Mutating a minibinder against a DegT-family aminotransferase

The target is a DegT/DnrJ/EryC1/StrS aminotransferase family protein from Comamonadaceae, possibly a single domain of the full protein. Its binding site spans helices and loops, mixing nonpolar patches with charged side chains.

Target sequence: MGSAIGGYFELELPFSREAGRHQGGLAYQSARAAFFALLRSARPRPGRIWMPYFICDAMIAPLRQLGIEVLYYPLDNEFGIAGDVALRGNDWLLYVNYFGICSGQVQKALAHFPVERVVIDCSQAWFEEPASCMANIYSPRKFFGVPDGGILYSNLSVALGHDQDEGSFSRMGHLLKRLAGEPESGYGDYLSAEAGLGDLEPRRMSSLTHRLLASIDQQSAREARNRNYAQLHAWLGCHNALSLPTQVDAPLCYPFLCTDQKLRGKLLARRIFTPTYWNEVLNRVAPDAIEAGWVKGLIPLPVDHRYGIDEMEKIARAIHE

Starting minibinder, 63 residues: MYELDNGDKIYVFKQEDDDGDYEYIVIYEKKNGDLYIYEFFVDDDDITVDSLQYVVAMSMIDY

In the starting design, the binder's helix lies against target Tyr187, Leu191, Phe273 and Pro275, while its fourth strand runs past target Lys262, Leu268 and Asn279. The structures and binding outcomes described here are all computed, and none is measured. Each variant is made from and compared with the parent, the best design up to that point, and every mutation is in the binder.

1. A57V raises predicted affinity. This helix position touches target Tyr187 and Leu191 as either alanine or valine, so the larger, branched side chain probably fills the same nonpolar space more fully. Binder Asn6 also comes into contact with target Leu191. The variant becomes the parent.

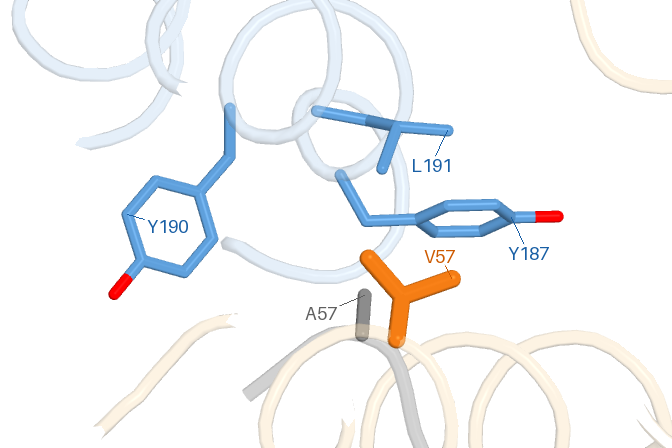
A57V beside target Tyr187, Tyr190 and Leu191, with the old side chain gray, the new one orange and target residues blue. These views use one predicted model apiece and draw its polar contacts as dashes; only those that persist from model to model count as bonds in the text.

2. With Y38T/M58W/I61T/Y63Q, predicted binding is reduced. On the fourth strand, binder Thr38 loses the tyrosine's contacts with target Thr276 and Asn279, and terminal Gln63 retains only target Cys56. In the binder's helix, Trp58 reaches more of the target and Thr61 keeps the same neighbors. Losing the broad tyrosine rings may outweigh the tryptophan's added reach. The parent stays.

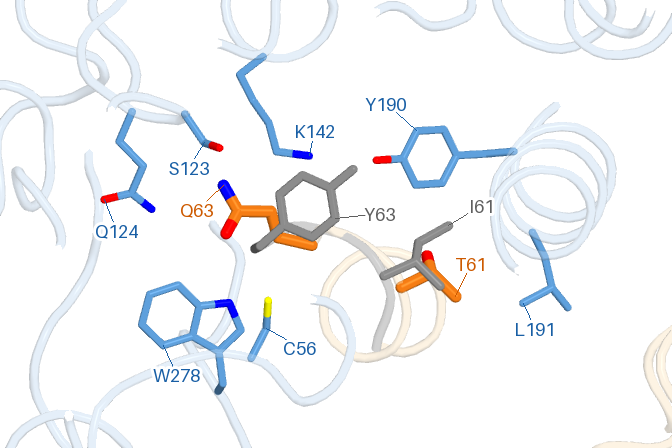
Y63Q and I61T with target Cys56, Lys142, Tyr190 and Leu191.

3. Y36K/I61F/D62A lowers predicted affinity. Binder Lys36, on the fourth strand, loses contact with target Glu280 despite their opposite charges, and Phe61 in the binder's helix no longer meets target Tyr190. Binder Ala62 gains a backbone hydrogen bond to target Trp278, apparently too little to compensate, and the mutations are dropped.

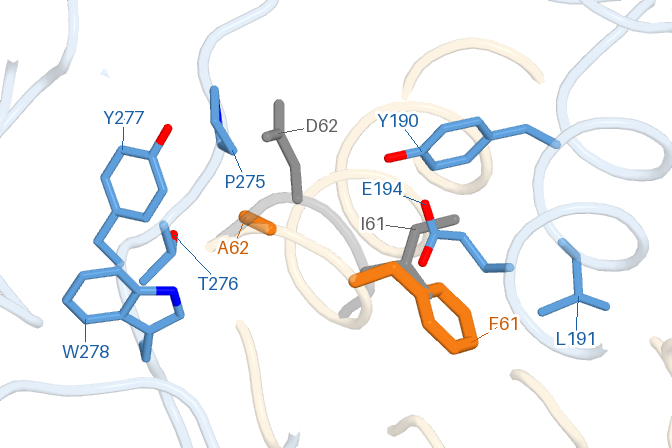
D62A and I61F near target Tyr190, Glu194, Tyr277 and Trp278.

4. For N6L/F41Y/M58F, predicted affinity falls sharply. In the parent, these loop, strand and helix positions touch target Leu191, Gln261 with Lys262, and Phe273 with Pro275, respectively. The variant cannot be placed reliably on the target, so contacts cannot explain the loss. The parent is kept.

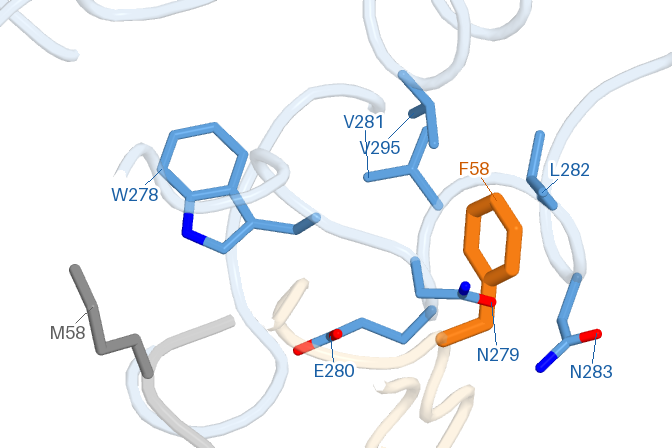
M58F, with the variant overlaid on the parent's pose, shown with target Trp278, Asn279 and Glu280.

5. E23D/F41I/Q53I improves predicted binding. In the helix, binder Ile53 gives up glutamine's hydrogen bond to target Tyr187 but still rests against that residue, whose ring may suit a nonpolar partner. On the fourth strand, binder Ile41 keeps contact with target Lys262, while position 23 on the third strand has no lasting target contact before or after. No mutation can be credited alone, and all three pass into the new parent.

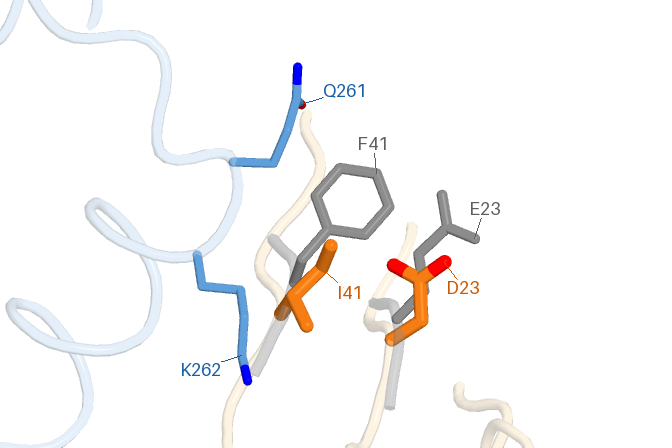
F41I and E23D, shown with target Gln261 and Lys262.

6. With D43E/V55Q/M58Y/Y63H, predicted affinity rises. In the binder's helix, Gln55 adds a hydrogen bond to the backbone of target Thr274, and Tyr58 meets target Tyr190 and Thr274 as well as Phe273 and Pro275. These gains plausibly outweigh the losses in the loops. Binder Glu43 gives up the salt bridge to target Lys262, and binder His63 loses target Arg32 and Trp278, though it keeps hydrogen bonds to target Lys142 and Glu194. This variant is the new parent.

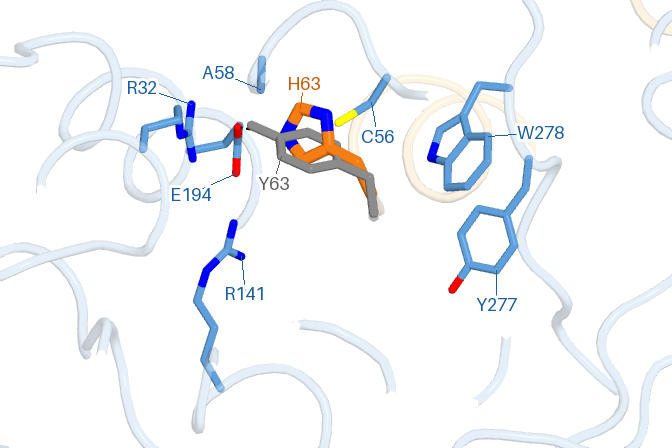
Y63H among target Arg32, Cys56, Ala58, Glu194 and Trp278.

7. D50E/S59D/D62R/H63Y greatly reduces predicted binding. In the binder's tail, Arg62 lacks the hydrogen bonds that aspartate makes to target Tyr190 and Tyr277, and Tyr63 trades a hydrogen bond with target Glu194 for one with Arg32. In the binder's helix, Glu50 keeps its neighbor and Asp59 actually gains contacts. The disturbed bonding of the tail is one possible cause, and the parent stands.

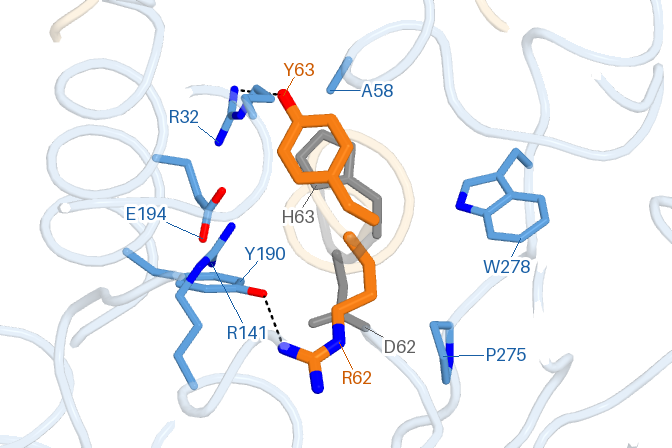
H63Y and D62R with target Arg32, Tyr190, Glu194 and Pro275.

8. Y54E/Y58Q/I61V brings a large fall in predicted affinity. All three mutations are in the helix. Binder Glu54 loses target Tyr187 and sets a negative charge near target Glu184, binder Gln58 holds only target Pro275, and binder Val61 shifts toward target Tyr277 and Trp278. Removing both rings probably unseats the helix, and the variant is discarded.

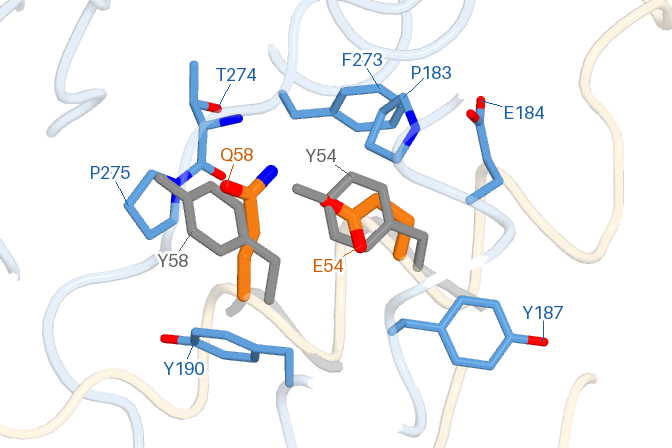
Y54E and Y58Q facing target Glu184, Tyr187, Tyr190, Phe273 and Pro275.

9. Y58F/I61V/D62E leaves predicted binding essentially unchanged. Binder Phe58 and Val61 touch the same target residues as their predecessors, and binder Glu62 still hydrogen-bonds to target Tyr190, though no longer to Tyr277. This suggests that the ring at position 58 matters more than its hydroxyl, and that phenylalanine there is not in itself enough to explain variant 4. With no gain, the parent is retained.

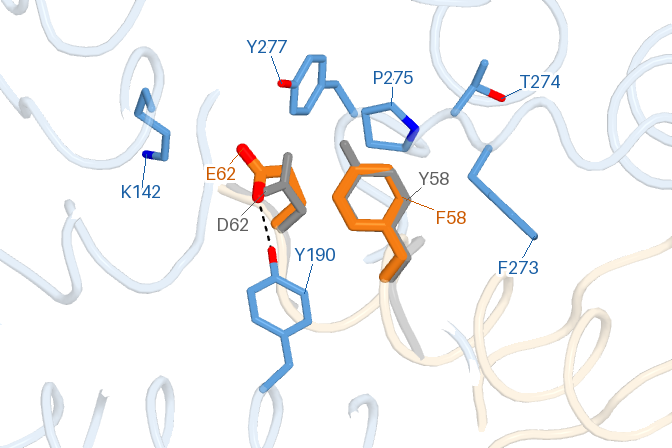
Y58F and D62E beside target Tyr190, Phe273, Pro275 and Tyr277.

10. With V42I/I53Y/Y54V/Y58R, predicted affinity falls steeply. Binder Ile42 on the strand and Tyr53 in the helix keep their respective partners, target Gly265 and Tyr187. Binder Val54, however, loses target Pro183, and binder Arg58 touches only target Pro275. As in variant 8, the replacements seem unable to cover the surface that the rings at 54 and 58 occupy. Nothing is carried forward.

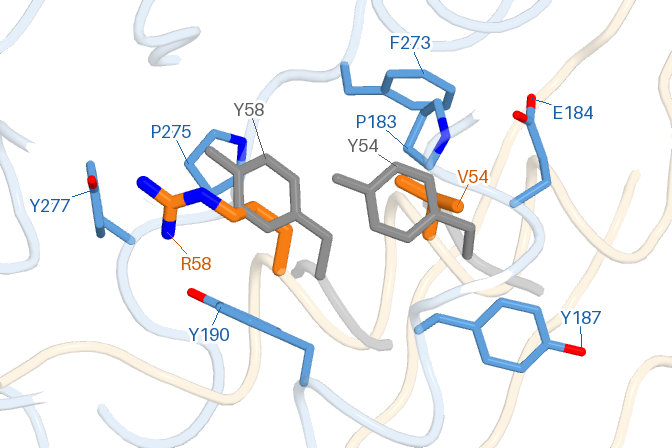
Y54V and Y58R with target Pro183, Tyr187, Tyr190, Phe273 and Pro275.

11. I37E/Y54R/Y58N/H63W leaves predicted binding much reduced. Binder Arg54 forms a salt bridge with target Glu184 but leaves Pro183 and Phe273, while binder Asn58 only grazes target Tyr190 and Pro275. Binder Glu37 on the strand gains a backbone hydrogen bond to target Asn279, and terminal Trp63 reaches target Trp278 but loses Glu194. New polar bonds appear to be a poor exchange for the helix's aromatic contacts, and the parent stays.

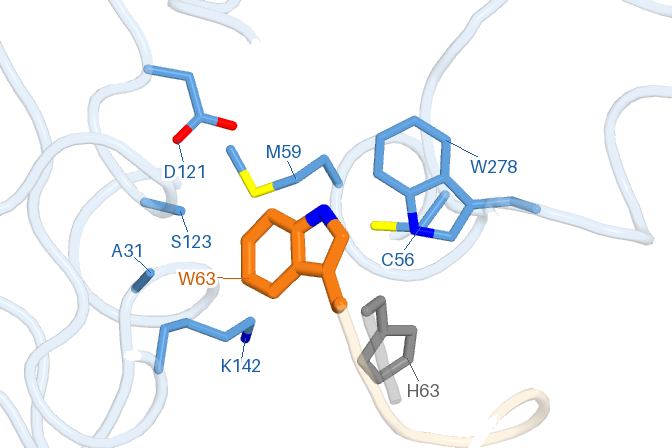
H63W near target Cys56, Lys142 and Trp278.

12. I41Q lowers predicted affinity. The new glutamine on the fourth strand still touches target Lys262 but loses Gln261, which isoleucine reaches in the current parent. Farther away, binder His63 loses target Ala58. Isoleucine may fit better against the carbon portions of those long target side chains, and its branched shape generally suits a strand. Binder Ile41 is kept.

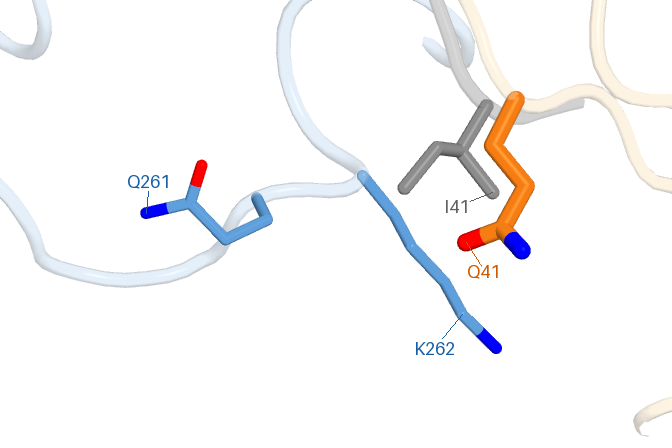
I41Q next to target Gln261 and Lys262.

13. With D50E, predicted binding is about the same. Either acidic side chain at this helix position lies against target Glu184, and the extra length brings no new partner. The parent is retained, and the result suggests that the loss in variant 7 comes mainly from its other mutations.

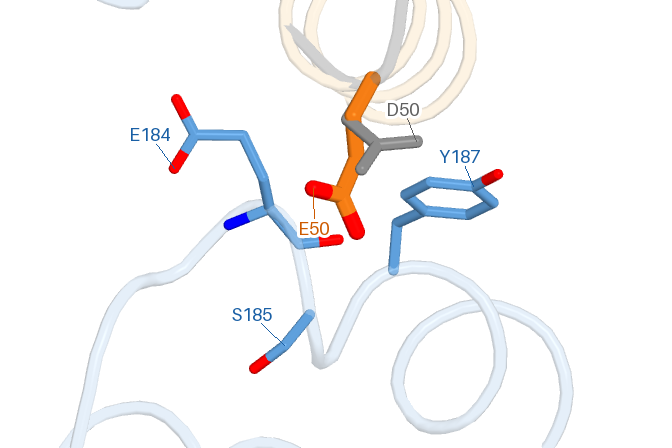
D50E with target Glu184, Ser185 and Tyr187.

14. Q55W/Y58T/S59N/D62W sharply reduces predicted binding. Binder Thr58 keeps only target Tyr190, and binder Trp55 loses target Phe273 while preserving the bond to the Thr274 backbone. Binder Asn59 still hydrogen-bonds to target Thr276, and binder Trp62 to target Tyr277, though the bond to Tyr190 is gone. With much of the hydrogen bonding intact, thinner coverage around target Phe273 is a plausible cause. The variant is set aside.

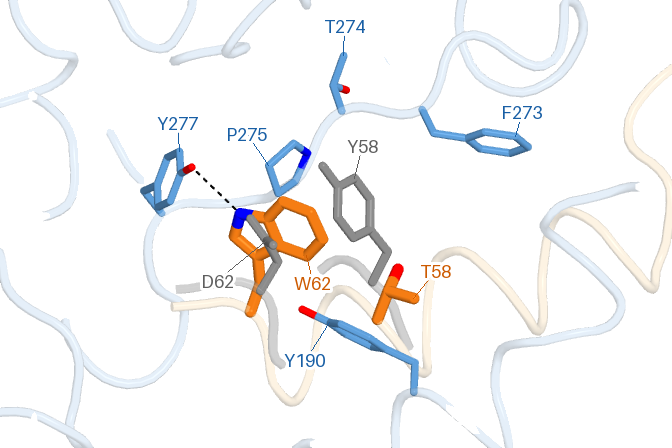
D62W and Y58T beside target Tyr190, Phe273, Pro275 and Tyr277.

15. For L4I/D50P/Y54F/Y58W, predicted affinity falls. In the binder's helix, Pro50 and Phe54 preserve the existing contacts, but Trp58 loses target Phe273. On the first strand, binder Ile4 touches target Tyr187 in place of Leu191. Binder Asp62 also loses its hydrogen bonds and ends up near the like charge of target Glu280. The bulkier tryptophan may displace the tail, although its effect is not isolated. The parent remains.

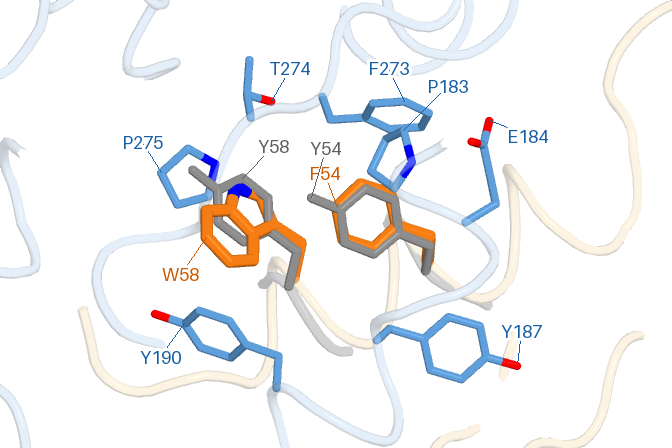
Y54F and Y58W among target Pro183, Tyr187, Tyr190, Phe273 and Pro275.

16. E39W/I41A/L52M produces a steep fall in predicted affinity. On the binder's fourth strand, position 39 stays clear of the target, and Ala41 loses target Gln261, as glutamine does in variant 12. Helix position 52 only brushes target Leu268 with either side chain. Binder His63 also loses its hydrogen bond to target Glu194. These modest changes do not fully explain so large a loss, and the parent is kept.

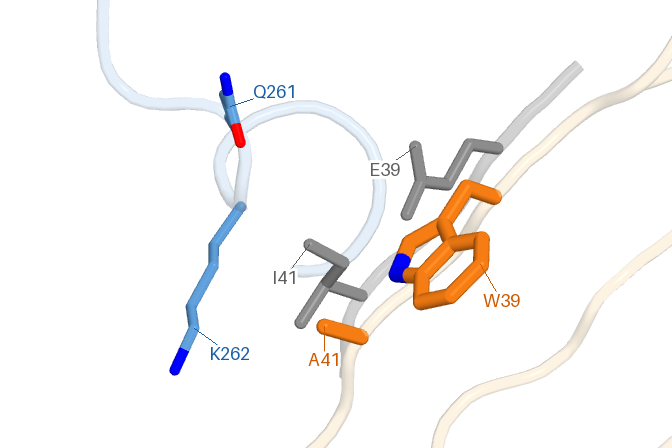
I41A and E39W, shown with target Gln261 and Lys262.

17. With Y36T/L52A/Y54H/I61K, predicted binding is greatly reduced. Binder Lys61 abandons target Tyr190, Leu191 and Glu194 for Lys142 and Pro275, and binder Asp62 exchanges its tyrosine hydrogen bonds for a salt bridge with target Arg32. Binder Thr36 loses target Glu280, while binder Ala52 and His54 keep their previous neighbors. A charge at the largely nonpolar site of position 61 may redirect the end of the helix. The mutations are dropped.

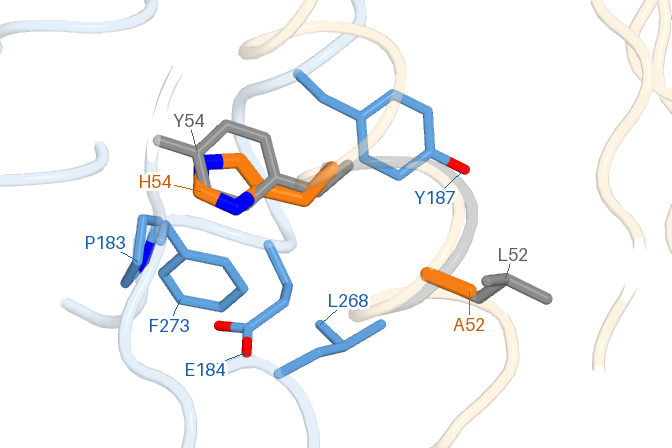
Y54H and L52A near target Pro183, Glu184, Tyr187, Leu268 and Phe273.

The best design overall is variant 6, which carries E23D/F41I/D43E/Q53I/V55Q/A57V/M58Y/Y63H relative to the start. Its predicted binding is greatly improved over the starting design, and its interface is modelled with confidence.

Final sequence: MYELDNGDKIYVFKQEDDDGDYDYIVIYEKKNGDLYIYEFIVEDDDITVDSLIYQVVYSMIDH

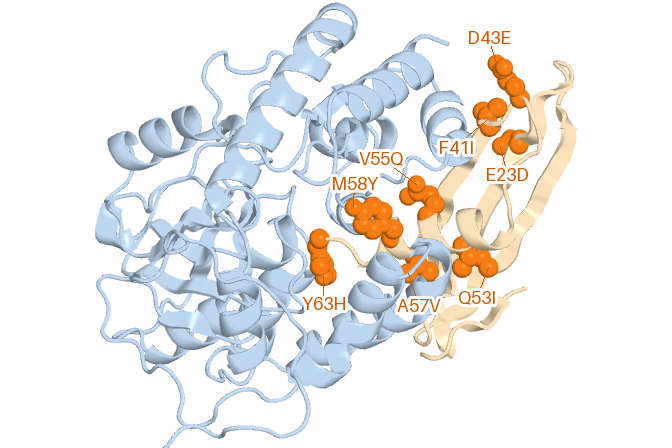
The final complex, with the target pale blue, the binder pale orange and the side chains that differ from the start as orange spheres.

Against this target, the predictions favor a binder helix with aromatic rings at positions 54 and 58, covering target Pro183, Tyr187, Tyr190, Phe273 and Pro275. Tyrosine serves at both, and phenylalanine appears tolerated at 58 in the final setting. Branched nonpolar side chains at binder positions 53, 57 and 61 complete this face along target Tyr187, Tyr190 and Leu191, with valine at 57 the only gain shown by a single mutation. On the fourth strand, isoleucine is favored over glutamine at 41, beside target Gln261 and Lys262, and the best design keeps tyrosines at 36 and 38 near target Asn279.

Around this core, the favored design has binder Gln55 hydrogen-bonded to the target Thr274 backbone, an acidic residue at 62 bonded to target Tyr190, and binder His63 bonded to target Lys142 and Glu194. The predictions disfavor small, charged or nonaromatic polar replacements at 54 and 58, tryptophan at 58, lysine or phenylalanine at 61, and loss of the acid at 62. Those warnings come from combined mutations, so they are less certain for any one position.